Reading a minibinder interface on a Pseudomonas LysR-type protein

The starting design was an 87-residue minibinder that sat across helices and strands of its target, using a loop, its third helix and the beginning of its fourth. The target was an HTH LysR-type domain-containing protein from an unclassified Pseudomonas, and the sequence used may be only one domain of it.

Target sequence: MLDDLHSTDLNLMVVFATLMHERSVTLCAARLAVRQSTISGSLARLRTLFDDPLFIRAGRGVRPTQKALELARSIGPALELLHAALTHDCSSLSTESPTESPTQAIPNP

Starting binder sequence: SISESLREVIELVLSLSAKRPLSKSEKRSVKRRIKEVYKSYGIEDLENFEPKTKKQKKLAIIAFDLYEVIDDNDEEAKKKLREILKQ

This is the structural model for those sequences.
């Protein structure tokens, strides 16, 4: 079951989601603090992985294909769950009783 | 199995970008020629077509890489275009 994930560079999913948000290779590179050629290389690998262009030229930026729009509906939420797990957000959303306000916890104890 | 016209445009873009970024006039000229070549494939509006066939998907990727070289002098895009020329 996880064999496909094991063989996949999951950082490619972060590049995909960032490019979906920025609609610009240049802005995606800036946001991830990498060179633009790194994003271009990642995009090439994403295209092989999903057998689709994913993004095409549109003015000075890029436009997602239908396949990219479909993928974003599952990849985006999956990354949010991973982010929450890595930052403990899902465990910190209820730092106290659920009947108390989340702001009841002092942000900096 | 790309057309000779597309192959010639790829070679031109790689040649013009070899030592320095393209000038404004070079960018305009090459982009106009790219649009003409893609019209010969039946792609009338390169920026708004939705690639459906395997051939159209390949053509969309080549156009993407061409513009990455033209606008941003992107080295990975140059590498990909050189690979296309070997086919």
């Amino acid at each position: 079951m996880l064999d496909d994930l094991h063989s996949t560079d999951l950082n490619l999913m972060v590049v995909f989601a960032t490019l979906m948000h920025e609609r610009s290779v240049t802005l995606c590179a800036a946001r991830l603090a990498v060179r633009q050629s790194t994003i271009s290389g990642s995009l090439a690998r994403l295209r092989t992985l999903f057998d689709d262009p994913l993004f095409i030229r549109a003015g000075r930026g890029v436009r997602p294909t239908q396949k990219a729009l479909e993928l974003a509906r599952s990849i985006g939420p999956a990354l949010e769950l991973l982010h929450a797990a890595l930052t403990h957000d899902c465990s910190s959303l209820s730092t106290e009783s659920p009947t108390e306000s989340p702001t009841q916890a002092i942000p900096n104890p | 199995s790309i057309s000779e016209s597309l192959r010639e445009v790829i070679e031109l873009v790689l040649s013009l970008s070899a030592k320095r970024p393209l000038s404004k006039s070079e960018k305009r000229s090459v982009k106009r020629r790219i649009k003409e070549v893609y019209k010969s494939y039946g792609i009338e509006d390169l920026e708004n077509f939705e690639p459906k066939t395997k051939k159209q998907k390949k053509l969309a990727i080549i156009a993407f890489d061409l513009y990455e070289v033209i606008d941003d002098n992107d080295e990975e895009a140059k590498k990909k275009l050189r690979e296309i020329l070997k086919q």

The binder's loop from Glu47 to Pro51 ran beside target Ile56, Gly59 and Arg63. On helix 3, binder Ile61 and Phe64 lay against the target around Arg47, while Glu68, Asp71 and Asp72 faced target Gln36 and Arg57. Beyond them, binder Asp74 and Glu76 met target Ser37 and Ser40.

All structures and binding effects here were computed, and none was measured. Each candidate carried one mutation in the binder and was compared with the baseline, the best design up to that point.

In complex with the target, the E75P candidate was predicted to have higher affinity. Glu75, at the start of binder helix 4, had made no lasting contact, whereas proline rested against target Ser37. Binder Phe64 also reached target Val25, although Glu76 left target Gly41. Proline is well tolerated at the beginning of a helix, so it may have steadied this end while adding a small contact. E75P entered the baseline.

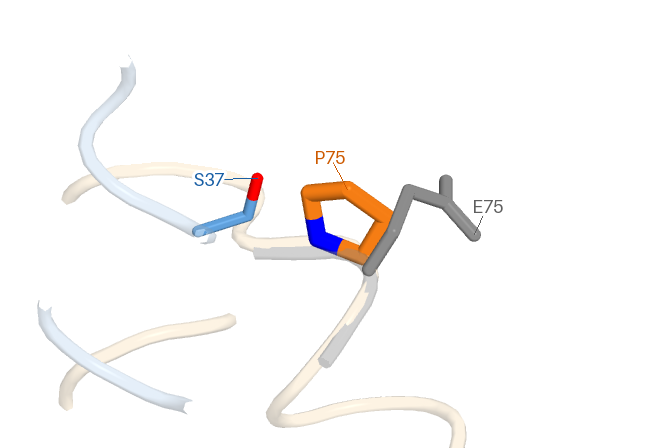
E75P is shown near target Ser37, with the old side chain in gray, the new one in orange and target residues in blue. Dashes in these pictures mark polar contacts in a single prediction; the text follows the consensus of the predictions, so the two can differ.

F64L was expected to weaken binding greatly and was dropped. In helix 3, the Phe64 ring had lain against target Val25, Leu43, Arg47, Phe55, Ile56 and Val62. With leucine, the complex could not be modelled reliably, so no new contacts could be read. A smaller side chain plausibly left this largely hydrophobic patch underfilled.

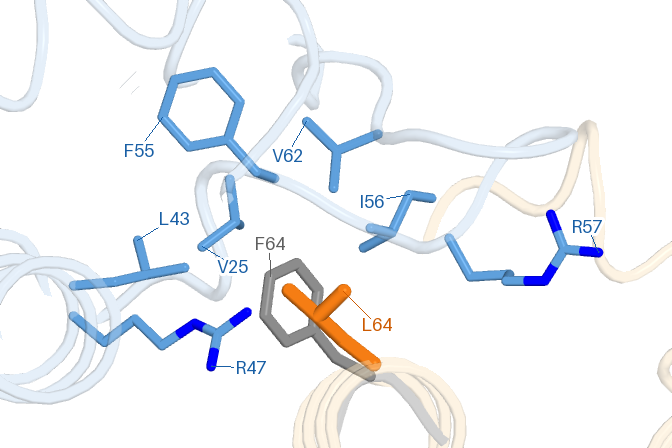
F64L is shown with target Val25, Leu43, Arg47, Phe55, Ile56, Arg57 and Val62.

E68M was predicted to make the binder more potent at binding than the baseline. Glu68, on helix 3, had touched target Val25 and hydrogen-bonded to Gln36. Methionine gave up the bond and nestled against both residues. Binder Asp74 gained contact with target Ser37, while Phe64 lost Val25. A flexible, uncharged chain probably suited the valine better than a carboxylate, which is costly to take out of water. E68M joined E75P in the baseline.

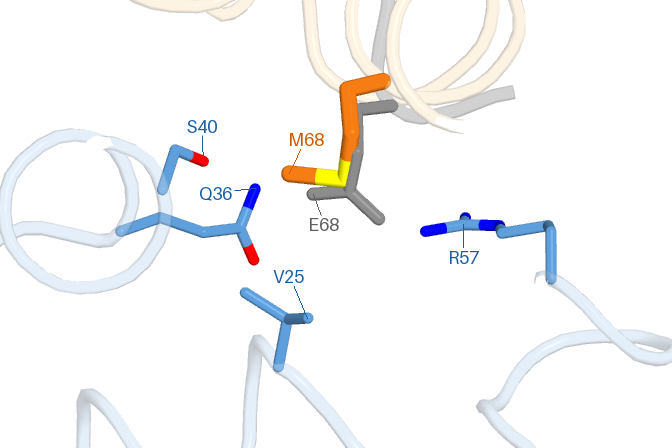
E68M is shown with target Val25, Gln36, Ser40 and Arg57.

For the D65Y candidate, the expectation was binding far weaker than the baseline's. Asp65, on helix 3, had only grazed target Arg47, and tyrosine merely brushed Ala44 and Arg47. Such faint contacts did not explain the result, though added bulk or the loss of negative charge near an arginine could have contributed. Aspartate stayed.

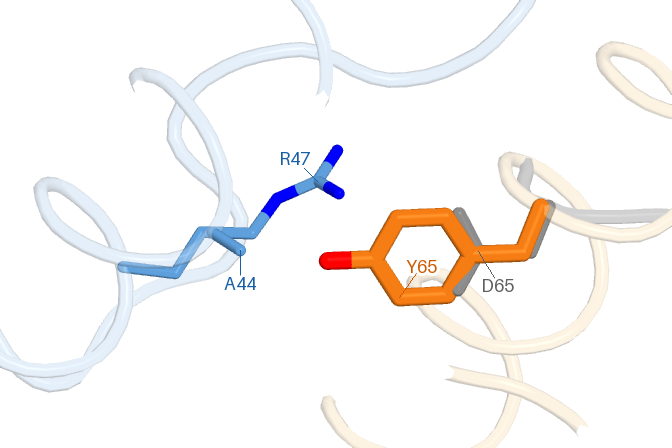
D65Y is shown beside target Ala44 and Arg47.

With I61D, the binder was modelled as binding much less readily. Ile61, on helix 3, had leaned on target Arg47 and Pro53. Aspartate kept both contacts and added a salt bridge to Arg47, and binder Pro51 and Ala60 also met Pro53. The likely lesson was that an ion pair could not repay the loss of hydrophobic surface against a proline ring and the hydrocarbon part of an arginine. The mutation was discarded.

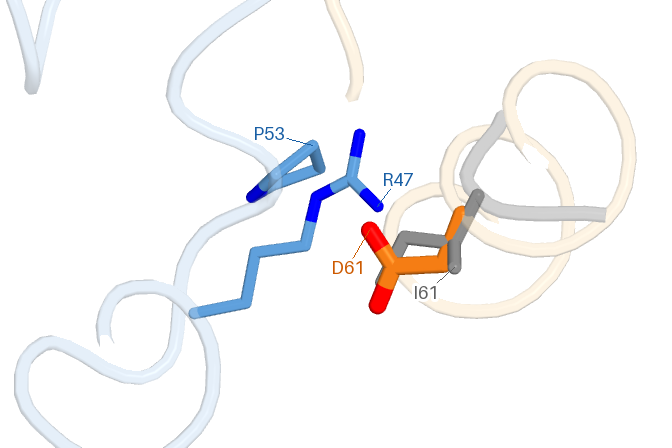
I61D is shown with target Arg47 and Pro53.

By prediction, D72N left the binder holding the target about as tightly. Asp72, on helix 3, had a hydrogen bond and side-chain contact with target Gln36, plus a salt bridge to Arg57. Asparagine preserved the Gln36 interactions but not the bridge. Binder Asp71 lost its bridge to Arg57 as well, while Glu47 formed one. That exchange of acidic partners may have cushioned the change. The baseline kept Asp72.

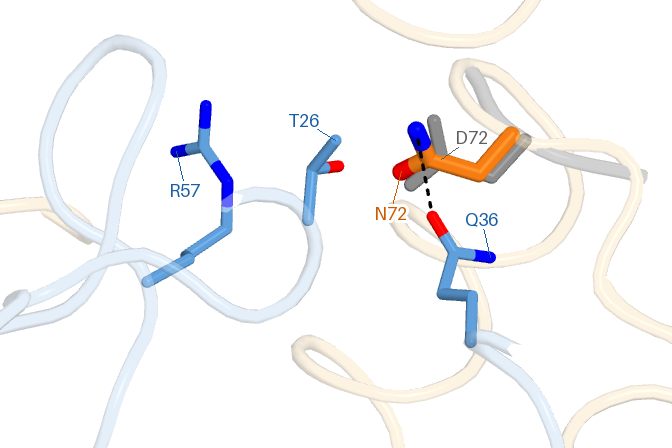
D72N is shown with target Thr26, Gln36 and Arg57.

In the computed complex, F49D was roughly neutral for affinity. Phe49, in the binder's loop, had hydrogen-bonded to target Arg63 through its backbone, whereas aspartate made only glancing contact with Ile56 and Arg63. Neither the ring nor that bond appeared essential on its own. The mutation was not adopted.

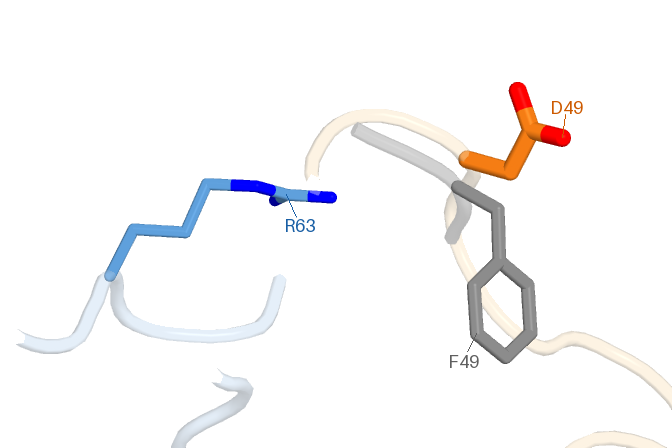
F49D is shown next to target Arg63.

F64I was expected to weaken binding severely. In this baseline, Phe64 contacted target Leu43, Arg47, Phe55, Ile56, Arg57 and Val62, and replacing it with isoleucine gave no dependable placement of the binder. Isoleucine is hydrophobic but compact and branched near the backbone, so it probably could not stand in for a broad, flat ring. Phenylalanine remained.

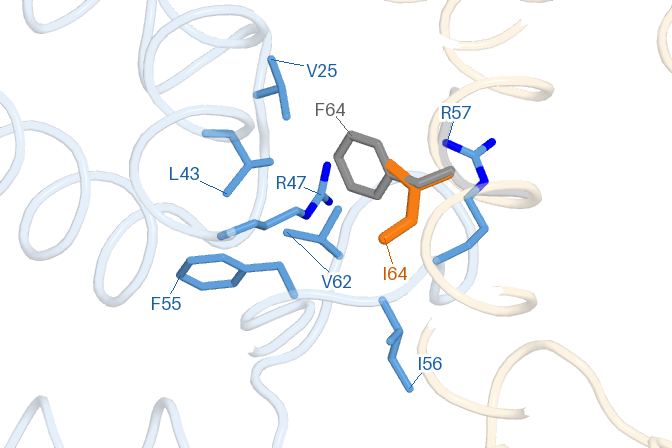
F64I is shown with target Val25, Leu43, Arg47, Phe55, Ile56, Arg57 and Val62.

Relative to the baseline, I61E was predicted to render the binder less potent at binding. Like isoleucine, glutamate lay against target Arg47 and Pro53. Binder Ala60 gained contact with Pro53, and Asp72 lost its hydrogen bond to target Gln36. The penalty was milder than with aspartate, perhaps because glutamate has an extra methylene group, but both acids pointed to a preference for a nonpolar residue. Ile61 was retained.

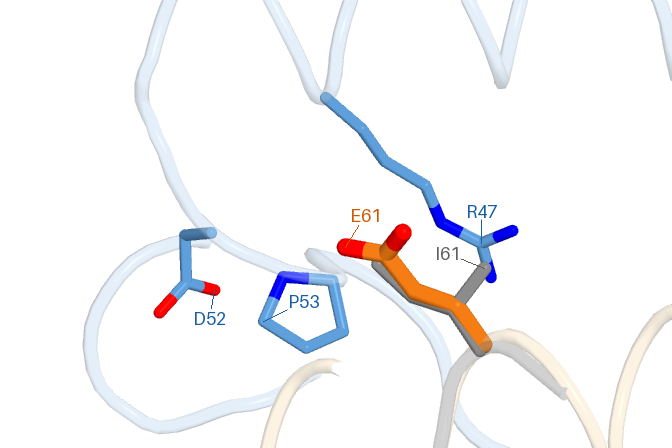
I61E is shown with target Arg47, Asp52 and Pro53.

For P51Q, the expected binding was weaker than the baseline's. Proline and glutamine both touched target Ile56, so the telling changes lay along the rest of the binder's loop. Phe49 lost its backbone hydrogen bond to target Arg63, and Glu50 lost its salt bridge to Arg63 and its contact with Thr65, although Glu47 picked up target Arg57. Proline restricts the backbone and had probably held its neighbors in position. The candidate was set aside.

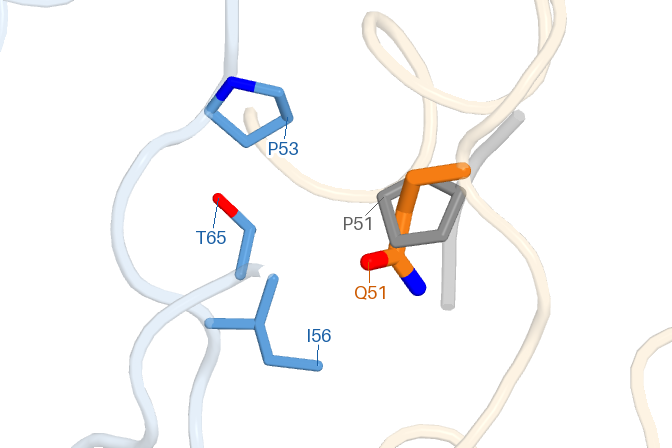
P51Q is shown with target Pro53, Ile56 and Thr65.

When F64L was tried again, now with Met68 present, the binder was modelled as binding less readily. This time its contacts could be read. Leucine reached only target Arg57 and Val62, giving up the ring's hold on Leu43, Arg47, Phe55 and Ile56. Binder Glu50 also left target Thr65 and Met68 left target Gln36, while Asp74 gained a hydrogen bond to Gln36. The loss was smaller than before but again suggested an underfilled patch, and Phe64 stayed.

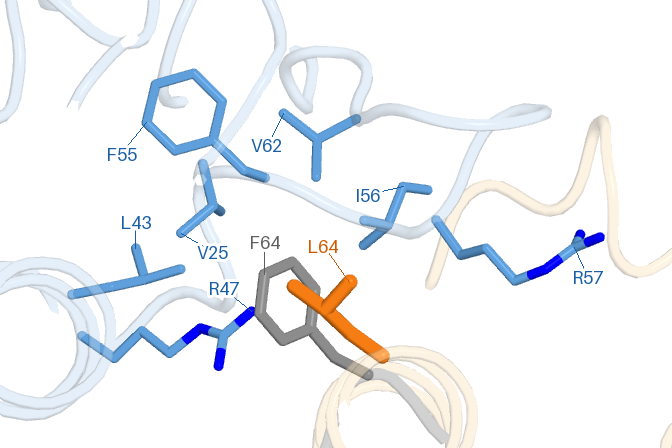
F64L is shown among target Val25, Leu43, Arg47, Phe55, Ile56, Arg57 and Val62.

P51K left the binder, by prediction, holding the target far less tightly. Lysine kept proline's contact with target Ile56 but brought a positive charge close to Arg63. As with glutamine, binder Phe49 and Glu50 lost their bonds to Arg63, and Glu50 lost target Thr65. New interactions of binder Glu47 with target Arg57 and binder Asp74 with target Gln36 did not compensate. Repulsion probably compounded the loss of loop rigidity, and the mutation was rejected.

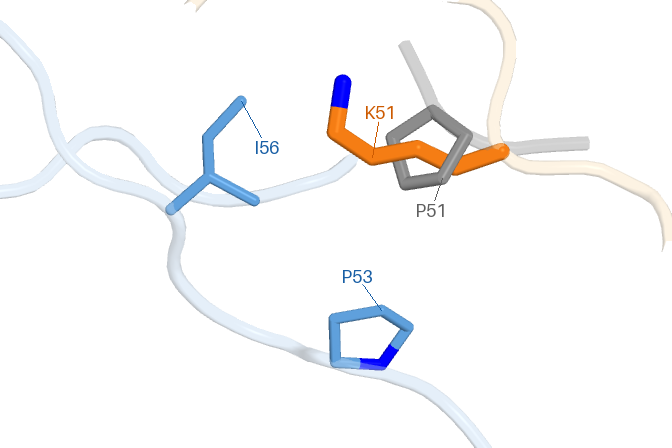
P51K is shown with target Pro53 and Ile56.

The E76T candidate was computed to have about the same affinity for the target. Glu76, on helix 4, had rested on target Ser40 and Gly41. Threonine kept Ser40, left Gly41 and hydrogen-bonded to the backbone of Ser37, while binder Asp72 lost its bond to target Gln36. The gains and losses apparently balanced on this polar surface, and the baseline was unchanged.

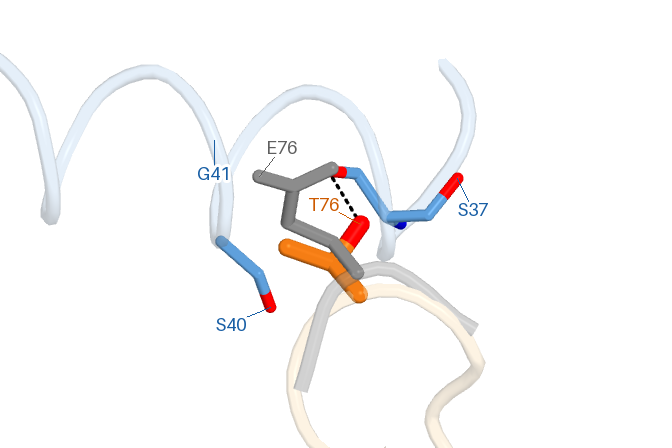
E76T is shown with target Ser37, Ser40 and Gly41.

F64M was expected to weaken binding. Methionine reached target Leu43, Ile56 and Val62 but missed Arg47, Phe55 and Arg57, which the ring had also covered. Binder Pro51 slipped off target Ile56, and Asp74 traded contact with target Ser37 for a hydrogen bond to Gln36. A flexible chain seemed able to replace only part of the aromatic surface, so it was not kept.

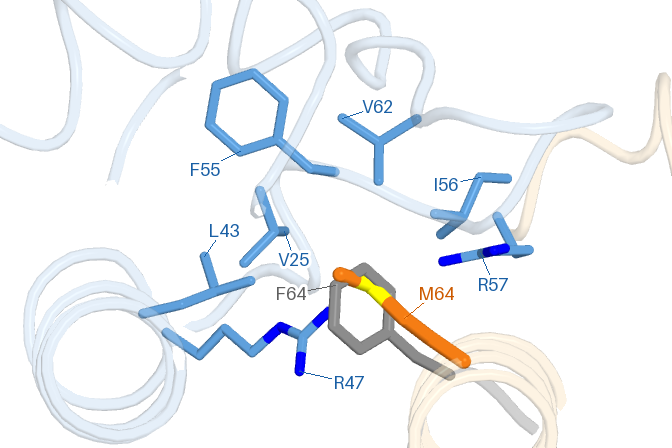
F64M is shown with target Val25, Leu43, Arg47, Phe55, Ile56, Arg57 and Val62.

M68Y was predicted to make the binder much less potent at binding than the baseline. Tyrosine kept methionine's contact with target Val25 but turned from Gln36 to Arg57, which it both touched and hydrogen-bonded. Binder Asp72 came away from target Gln36, and Asp74 from Ser37. Farther off, binder Glu50, Pro51 and Lys57 gained interactions with target Gln66, Pro53 and Asp51, respectively. The rigid ring may have tilted the binder away from the Gln36 side. Met68 remained.

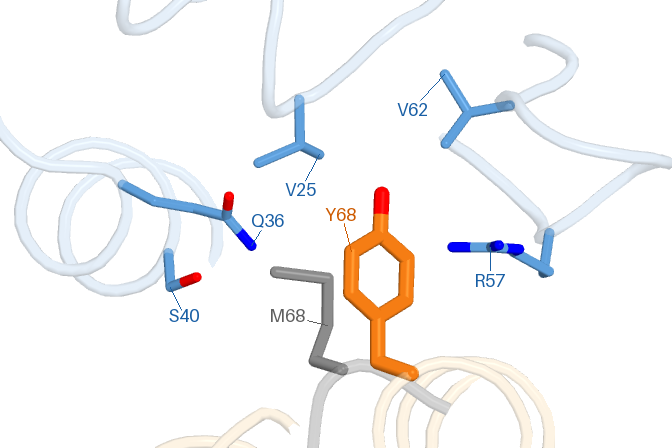
M68Y is shown with target Val25, Gln36, Ser40, Arg57 and Val62.

For the K80Q candidate, the expectation was stronger binding than the baseline's. Lysine and glutamine alike only skimmed target Ala44 from binder helix 4, so the contacts offered no explanation. Removing a positive charge near an arginine-bearing face might have helped, but that was conjecture. K80Q was carried into the baseline.

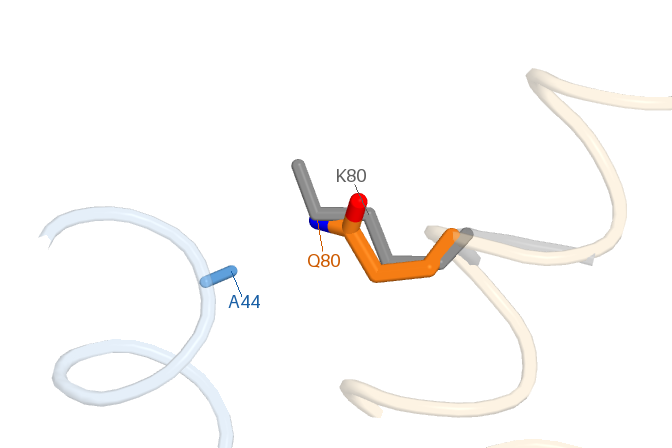
K80Q is shown near target Ala44.

With E47F, the binder was modelled as binding about as before. Glu47, in the binder's loop, had touched target Ala58 and hydrogen-bonded to the backbone of Gly59. Phenylalanine gave up that bond and lay against Arg57 and Ala58, while binder Phe64 lost Arg57. This looked like an even trade, and glutamate stayed.

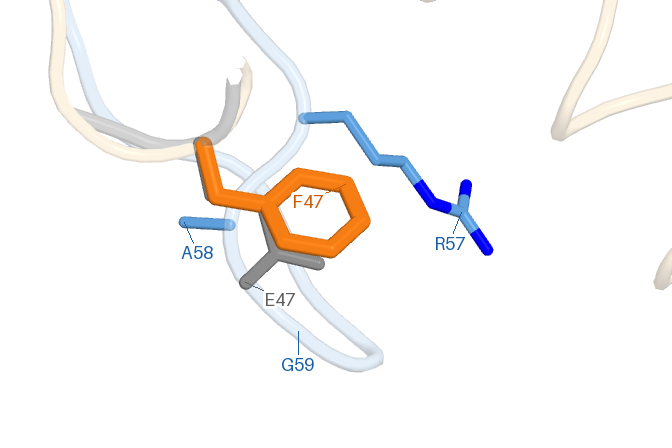
E47F is shown with target Arg57, Ala58 and Gly59.

The best design overall was E68M/E75P/K80Q. It was predicted to bind far better than the starting design, and its interface was modelled with confidence.

Final binder sequence: SISESLREVIELVLSLSAKRPLSKSEKRSVKRRIKEVYKSYGIEDLENFEPKTKKQKKLAIIAFDLYMVIDDNDPEAKKQLREILKQ

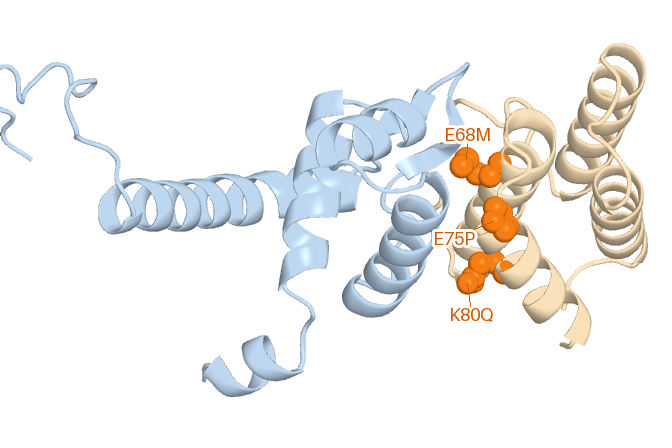
The whole final complex is shown with the target in pale blue, the binder in pale orange and the side chains that differ from the start as orange spheres.

For this target, the predictions favored a hydrophobic center: phenylalanine at binder position 64 over the patch around target Leu43, Phe55, Ile56 and Val62, and isoleucine at 61 against target Arg47 and Pro53. At binder position 68, flexible methionine was preferred beside target Val25 and Gln36. Proline was favored at 51, where it seemed to position the loop along target Arg63, and at 75, next to target Ser37. Glutamine was preferred to lysine at 80, for reasons that remained unclear.

Around that center, the final model had salt bridges from binder Glu50 to target Arg63, binder Lys57 to target Asp52, and binder Asp71 and Asp72 to target Arg57. Binder positions 47, 49, 72 and 76 each tolerated the one alternative tried. The predictions argued against aliphatic replacements at 64, acids at 61, tyrosine at 65 or 68, and the loss of proline at 51, above all to a positive residue near target Arg63.